Target: YcgL domain-containing protein from Cyanobacteriota.

Target sequence: MATQIYYLLRSRQDGSYLAARPREGEAKEASAFLLVFNADYEALTYLNAHAPDLANRFSVESLPPSRLSPVLERWGYQGIGVVEEPRQPRVEFYRRS

Starting antibody Fv, numbered sequentially along each chain: VH: EVQLVESGGGLVQPGGSLRLSCAASGFTFSDYQMNWVRQAPGKGLEWVSWISSKGTSTYYADSVKGRFTISRDNAKNSLSLQMNSLRDEDTAVYYCARAAFIVITYNMDVWGQGTTVTVSS VL: DIQMTQSPSSVSASVGDRVTITCRASQGISLYLAWYQQKPGKAPKFLIYAAAVRASGVPSRFSGSGSGTDFTLTISSLQPEDFATYYCLQDFSLSDTFGGGTKVEIK

Folding the sequences together gives this model.
């Protein structure tokens, strides 16, 4: 498992993080996955490519590896959505164990 | 060009059944969540049901749960809505809509023109 | 189900006016709100997603704002082609819910 720093998008308005809610498999309730990026410029690129109107509403925040599990637990995220190629719409979802 | 075409609407008596179909073209149907949305005469939009892209998950509005069944055939690019035990309040234009996952959730980006269901004695 | 309360139910305005439509959710829905435009006899048209992001081809005079429970659609300079009914939709829960609609009439 990689122990790298991830980058997140945090709302300037209420401090919540940008998360995705896929609807596949057996869904008994909506599941939220924290969007993460490998570099700050990739987070900004993703916003500009897919949600440019939100660019002013979010700031990039770094997440040290030791903080991932606490953040997921605190905010109730079921896992992370990794954006490897920010200009593409693809998100790879990883459920926390 | 992306297109959705509904069919199967008509006049039916209360307690009857009707099956709606939606034919999709111009896109990879199996990549999209599909929805039914209805609109009673002179009223607003009411979401009815969605089905996941692979058909493994479905969800229904409380008003139709137990009476309506959404299904899809990805080999034939078709979406269906089986409507049983129809009531007067089910009278509406029924739209099919595809939903794309965009950024954080699904959005109904393409809609058909609708098919009319009239439940009347 | 999450209830969506839309106001006003109708508004009359002149070309060039700024029109504001509001939508309130019965519980927090973060940014999981979309706006749709519907003209008489036509299917709805996808307008705004994620509370604020314009769909492809939507003019810049349309803007969305808000998060949590209170959301706004603004038309900064109303045009004749903007005569329509506007609906918000929450997709936070597995059960999608439309607002009751706001009819915008051009004077």
């Amino acid at each position: 498992m990689a122990t790298q720093i991830y980058y997140l998008l945090r709302s300037r308005q209420d401090g919540s993080y940008l998360a995705a809610r896929p609807r596949e498999g057996e869904a008994k309730e909506a599941s939220a996955f924290l969007l993460v990026f490998n570099a700050d410029y990739e987070a900004l690129t993703y916003l500009n490519a897919h949600a440019p109107d939100l660019a002013n509403r979010f700031s990039v925040e770094s997440l040290p590896p030791s903080r991932l599990s606490p953040v997921l637990e605190r905010w109730g995220y079921q896992g992370i959505g990794v954006v490897e190629e920010p200009r593409q719409p693809r998100v790879e979802f990883y459920r926390r164990s | 060009e992306v297109q959705l075409v509904e069919s199967g609407g008509g006049l039916v008596q209360p307690g009857g059944s009707l099956r709606l179909s939606c034919a999709a073209s111009g896109f990879t149907f199996s990549d999209y969540q599909m929805n039914w949305v209805r609109q009673a005469p002179g009223k607003g939009l009411e979401w009815v049901s969605w089905i996941s892209s692979k058909g493994t998950s479905t969800y229904y509005a409380d008003s139709v749960k137990g009476r309506f069944t959404i299904s899809r055939d990805n080999a034939k690019n078709s979406l269906s809505l089986q409507m049983n035990s129809l009531r007067d309040e089910d009278t509406a234009v029924y739209y099919c809509a595809r939903a794309a996952f965009i950024v954080i959730t699904y959005n109904m980006d393409v809609w058909g023109q609708g098919t009319t269901v009239t439940v009347s004695s | 189900d999450i209830q969506m309360t839309q106001s006003p139910s109708s508004v009359s305005a002149s070309v060039g006016d700024r029109v504001t439509i509001t939508c309130r959710a019965s519980q927090g829905i973060s940014l999981y709100l979309a706006w749709y435009q519907q003209k008489p006899g036509k299917a709805p048209k996808f307008l705004i997603y994620a509370a604020a992001v314009r769909a492809s081809g939507v003019p810049s005079r349309f803007s969305g704002s808000g998060s949590g429970t209170d959301f706004t659609l603004t038309i900064s300079s109303l045009q004749p082609e903007d005569f329509a009914t506007y609906y918000c939709l929450q997709d936070f829960s597995l059960s999608d819910t439309f607002g009751g609609g706001t009819k915008v009439e051009i004077k």

All structures and outcomes here were computed, and none was measured.

## Round 1

Light A52V was predicted to improve binding relative to the starting design. In CDR-L2, alanine had only grazed target helix residues D53, L54 and R57, whereas valine packed against D53 and L54, probably because its branched side chain closed a small gap. Heavy T56 also gained a hydrogen bond to target E24. This variant became the baseline.

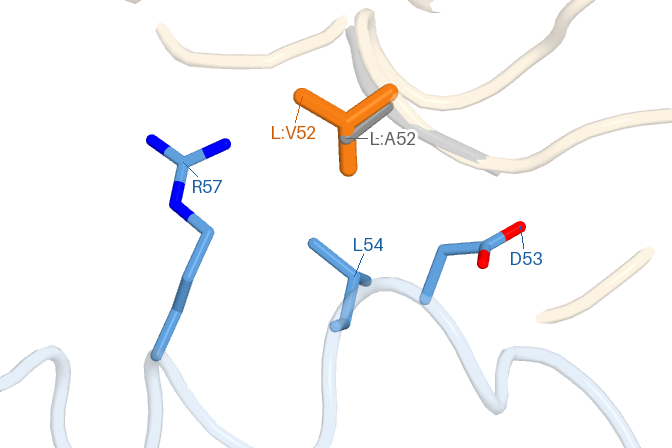
Light A52V beside target D53, L54 and R57, with the old side chain gray, the new one orange and target residues blue. These views use one predicted model apiece and draw its polar contacts as dashes; the text follows the consensus of the predictions, so the two can differ.

## Round 2

Scored the light Y49L variant; the predicted verdict was detrimental. This framework tyrosine had hydrogen-bonded to the backbone of target H50. Leucine, shorter and without a hydroxyl, made no lasting contact. The light G66 backbone gained a hydrogen bond to target R57, but heavy S52 and T56 lost theirs to target E24. The baseline stood.

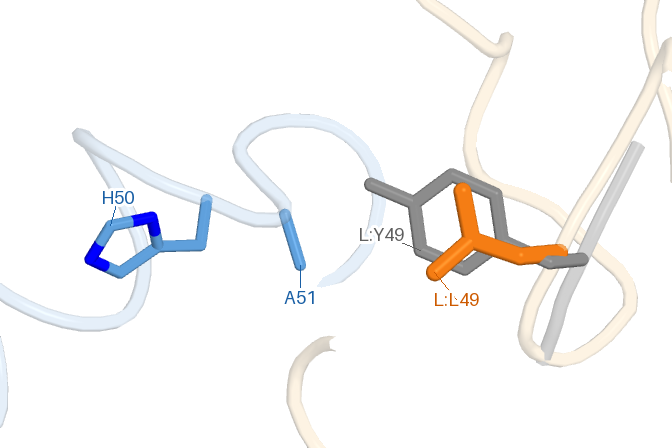
Light Y49L beside target H50 and A51.

## Round 3

Predicted affinity for heavy S57F/light V53I: a steep decline from the baseline. Heavy S57 in CDR-H2 had hydrogen-bonded to the target G25 backbone, and light V53 in CDR-L2 had rested against target A51, D53 and L54. The variant could not be placed reliably, so no contacts showed which enlargement was responsible. Neither was kept.

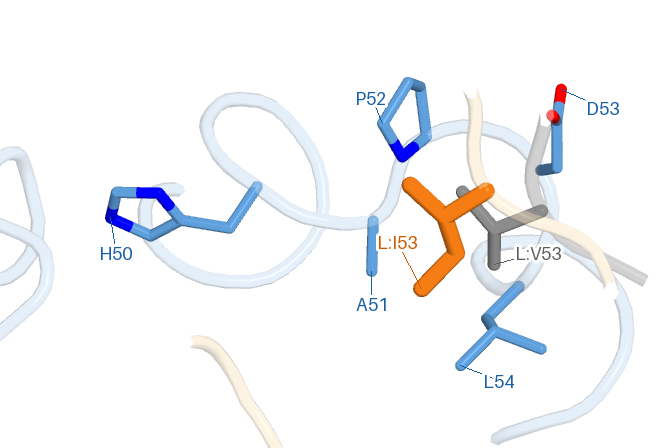
Light V53I beside target H50 through L54.

## Round 4

For light Y32V/Y49I, the computed binding call was much weaker than the baseline. Light Y32 in CDR-L1 had packed against target R21 and hydrogen-bonded to the target A19 backbone, while light Y49 had bonded to the target H50 backbone. No trustworthy complex emerged. The shorter side chains may have lacked the necessary reach, and both were dropped.

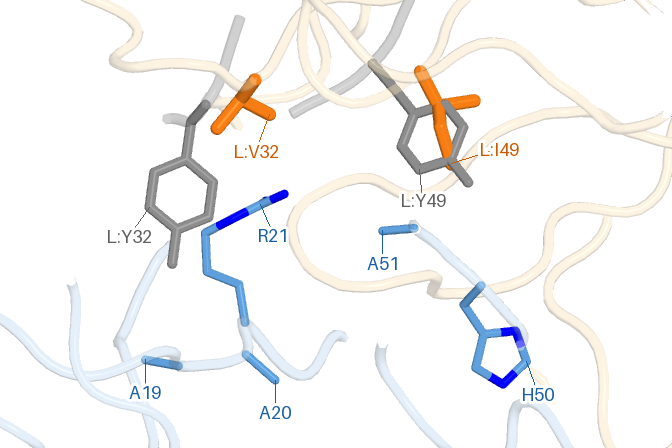
Light Y32V/Y49I beside target A19, A20, R21, H50 and A51.

## Round 5

The heavy T56S/light V52I variant was judged detrimental to predicted binding. Serine in CDR-H2 preserved threonine's hydrogen bonds to target E24 and the G25 backbone. Isoleucine still met target D53 and L54 and also reached R57. Heavy V103 gained packing with target L18, while heavy Y106 lost it with target P22. These contacts did not clearly explain the decline. The baseline stayed.

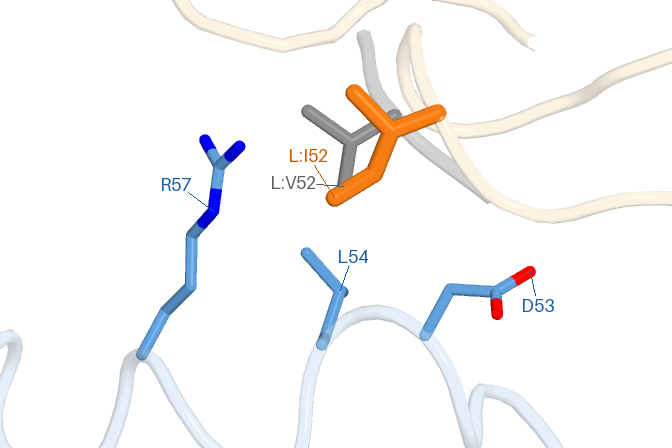
Light V52I beside target D53, L54 and R57.

## Round 6

Modelled affinity for light D91Y: a large drop from the baseline. This CDR-L3 aspartate had only brushed target R21 and R23 in the baseline, and the variant gave no dependable structure. Replacing a small acid with a bulky ring near these arginines may have cost both room and electrostatic attraction. Aspartate was retained.

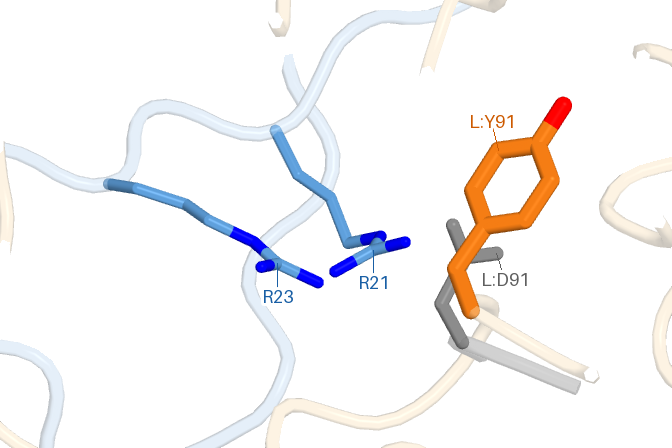
Light D91Y beside target R21 and R23.

## Round 7

Heavy T105M weakened predicted binding relative to the baseline. In CDR-H3, threonine had lightly touched target R21, while the longer methionine found no stable partner. Light D91 gained a salt bridge to target R23, so the contacts left the decline unexplained. The substitution was discarded.

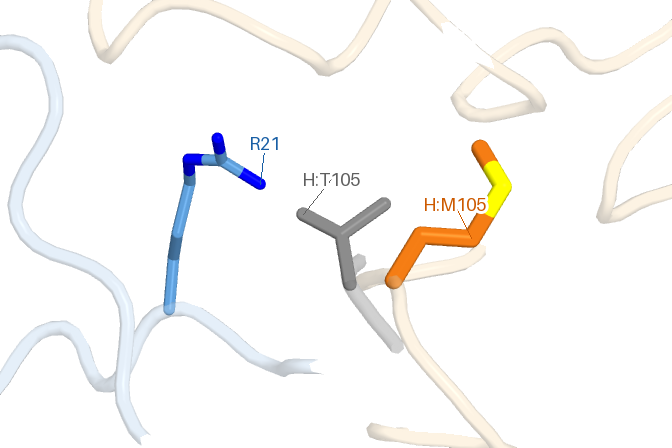
Heavy T105M beside target R21.

## Round 8

Scored heavy W50M/light S93D; the computed verdict was strongly detrimental. Methionine in CDR-H2 still lay against target R23, as tryptophan had. Aspartate in CDR-L3 lost serine's backbone hydrogen bond to that arginine and only skimmed target R23 and A30. Heavy Y106 gained a hydrogen bond to target E24 as heavy S52 and T56 lost theirs, and heavy I104 lost packing with target A19. The substitutions' effects could not be separated, and neither was kept.

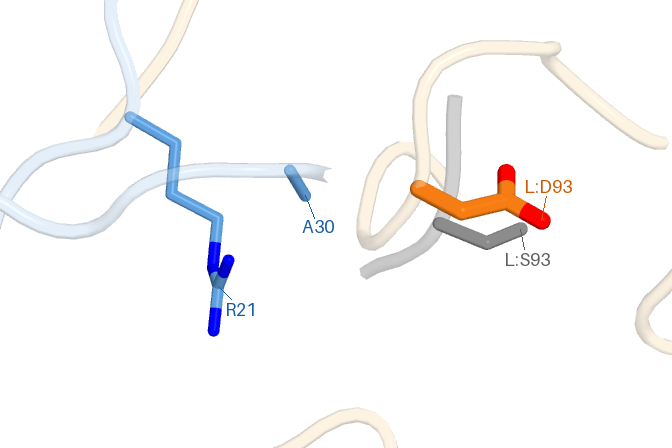
Light S93D beside target R21 and A30.

## Round 9

Expected affinity for heavy I104M/light F92S: far below the baseline. Methionine in CDR-H3 kept isoleucine's contact with target L18 and a backbone hydrogen bond to R21, but no longer packed against A19. Serine in CDR-L3 gave up phenylalanine's packing and backbone bond with target R21. Heavy F101, heavy Y106 and light L31 also lost packing with target F93, P22 and F58, respectively. These losses apparently outweighed new contacts from heavy I102 to target H50 and heavy Y106 to target R21. The baseline held.

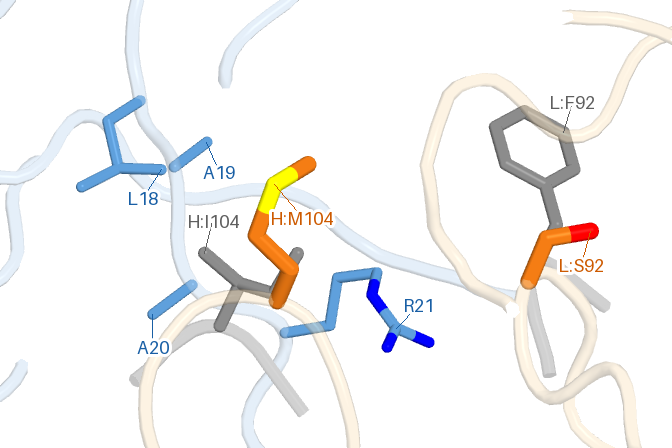
Heavy I104M/light F92S beside target L18 through R21.

## Round 10

For heavy S57T/light Y49K, predicted binding was greatly weakened relative to the baseline. Threonine lost serine's hydrogen bond to the target G25 backbone, and lysine lost tyrosine's to the target H50 backbone, each leaving only a glancing contact. Light L94 also slipped off target A27. Polarity alone seemed insufficient to preserve these bonds. Both substitutions were dropped.

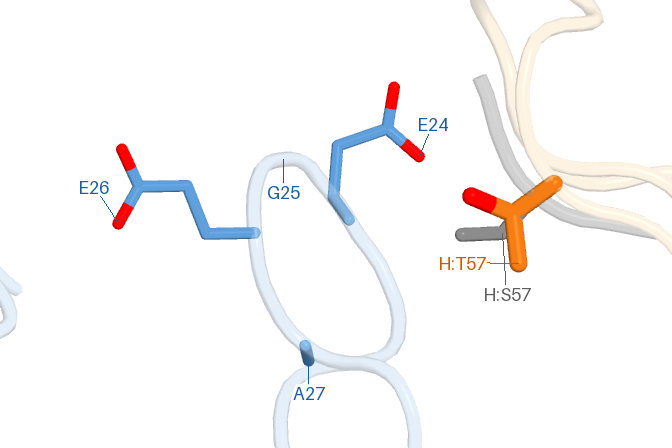
Heavy S57T beside target E24 through A27.

## Round 11

Scored heavy S57Q; the prediction was detrimental. Glutamine kept the hydrogen bond to the target G25 backbone and added packing against E24 and G25. However, hydrogen bonds from heavy T56 to target E24 and heavy Y106 to the target R23 backbone disappeared, suggesting that the longer side chain disturbed the loop's fit. Serine stayed.

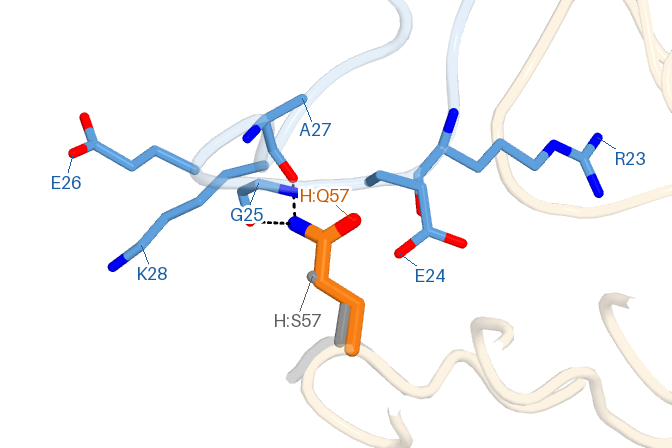
Heavy S57Q beside target R23 through K28.

## Round 12

Computed affinity for heavy K54N/light S93R: a decline from the baseline. Asparagine in CDR-H2 lost lysine's packing against target E24. Arginine lost serine's backbone bond to target R23 and merely grazed R21 and E29. Heavy S52, T56 and Y106 also lost hydrogen bonds to this target loop, although the heavy V103 backbone bonded to target Y46 and light D91 paired with target R23. Either charge change could have contributed, and neither was kept.

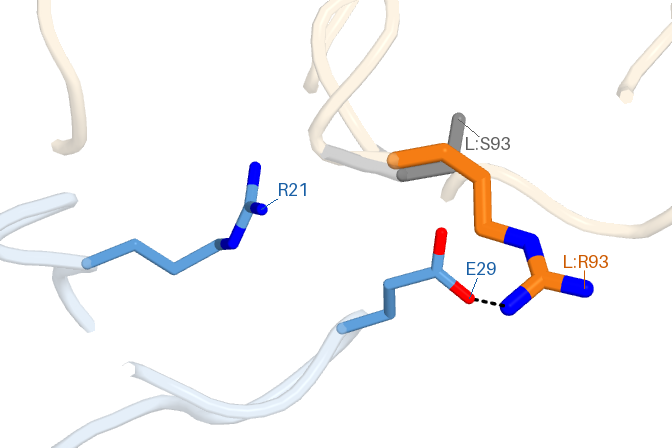
Light S93R beside target R21 and E29.

## Round 13

For heavy T56V/V103F, the predicted binding call was an improvement on the baseline. Heavy V103 in CDR-H3 had packed against target H50 and A51. Phenylalanine extended this to target L18, Y46, L47 and L54, and its backbone hydrogen-bonded to Y46.

Heavy V56 lost threonine's hydrogen bonds to target E24 and G25 and only brushed E26. Bonds from heavy S52, heavy Y106 and light R54 to target E24, R23 and D53, respectively, also went. Burying the ring in a hydrophobic patch plausibly outweighed these losses, but neither substitution was tested alone. The pair entered the baseline.

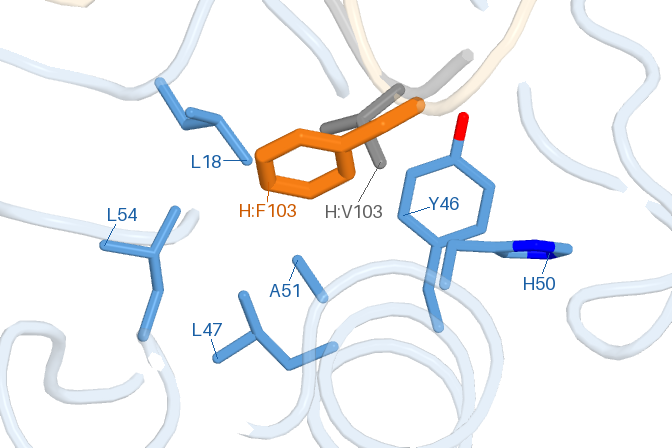
Heavy V103F beside target L18, Y46, L47, H50, A51 and L54.

## Round 14

Scored heavy K54H; the predicted effect was essentially inconsequential. In the new baseline this lysine had no persistent target contact, and histidine made none either, which probably explained the tolerance. Heavy Y106 lost packing with target R23 at no evident cost. Lysine was retained.

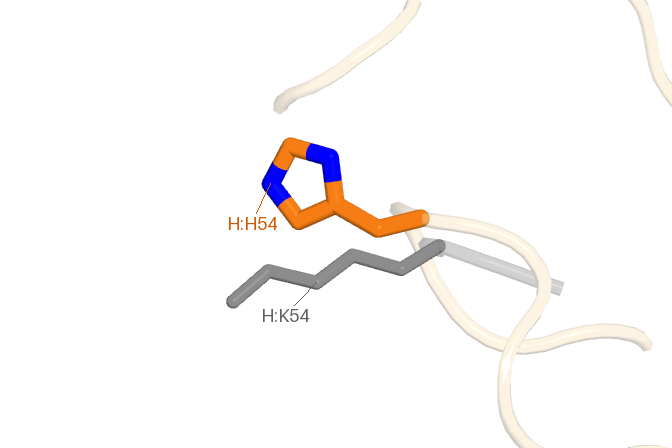
Heavy K54H, with no target residue near enough to be drawn.

## Round 15

Predicted affinity for light Y32F: an improvement over the baseline. Phenylalanine kept the ring against target R21 but lost the hydrogen bond to the target A19 backbone. The hydroxyl therefore appeared dispensable, although the contacts did not explain why removing it helped. The substitution was carried forward.

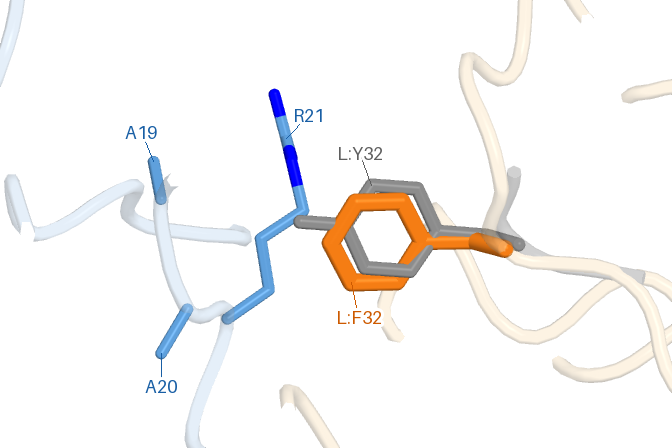
Light Y32F beside target A19, A20 and R21.

## Final design

The best design combined heavy T56V/V103F with light Y32F/A52V. It was predicted to bind far better than the start, with a confidently modelled interface.

Final sequence: VH: EVQLVESGGGLVQPGGSLRLSCAASGFTFSDYQMNWVRQAPGKGLEWVSWISSKGVSTYYADSVKGRFTISRDNAKNSLSLQMNSLRDEDTAVYYCARAAFIFITYNMDVWGQGTTVTVSS VL: DIQMTQSPSSVSASVGDRVTITCRASQGISLFLAWYQQKPGKAPKFLIYAAVVRASGVPSRFSGSGSGTDFTLTISSLQPEDFATYYCLQDFSLSDTFGGGTKVEIK

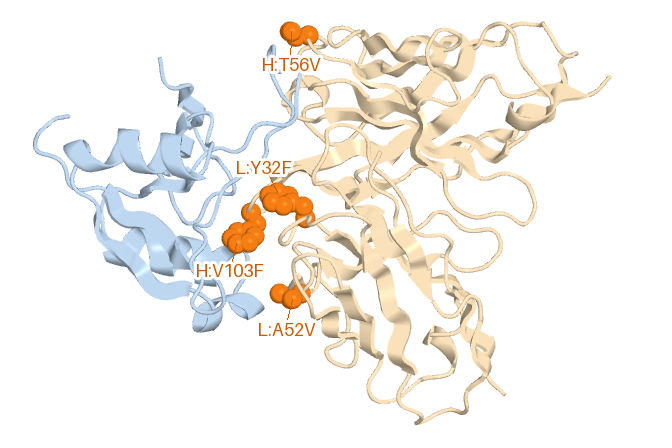
The whole final complex, with the target pale blue, the binder pale orange and side chains that differ from the start as orange spheres.

## What the predictions favored

Around target L18 and the helical stretch from Y46 to L54, the predictions favored hydrophobic packing: phenylalanine at heavy 103 (tested only alongside heavy T56V) and compact valines at light 52 and 53. Light Y49 supplied a hydrogen bond to the target H50 backbone. Heavy F101 covered target A20, V91 and F93, while light L31 covered target L54 and F58.

Along the target loop from R21 to G25, they favored aromatic rings combined with well-placed polar groups. Light F32 and F92 lay against target R21, whose backbone paired with that of heavy I104. Target R23 was held by the heavy W50 ring, the light S93 backbone and a salt bridge from light D96. Heavy S53 and Y106 bonded to target E24, and the small heavy S57 to target G25.

The predictions argued against light Y49L, light D91Y, heavy T105M and heavy S57Q individually, and every variant replacing light Y49 or heavy S57 fared worse. With less certainty, since these came only in pairs, they also disfavored a charge at light 93, isoleucine at light 52 or 53, methionine at heavy 104, and losing the ring at light 32, light 92 or heavy 50.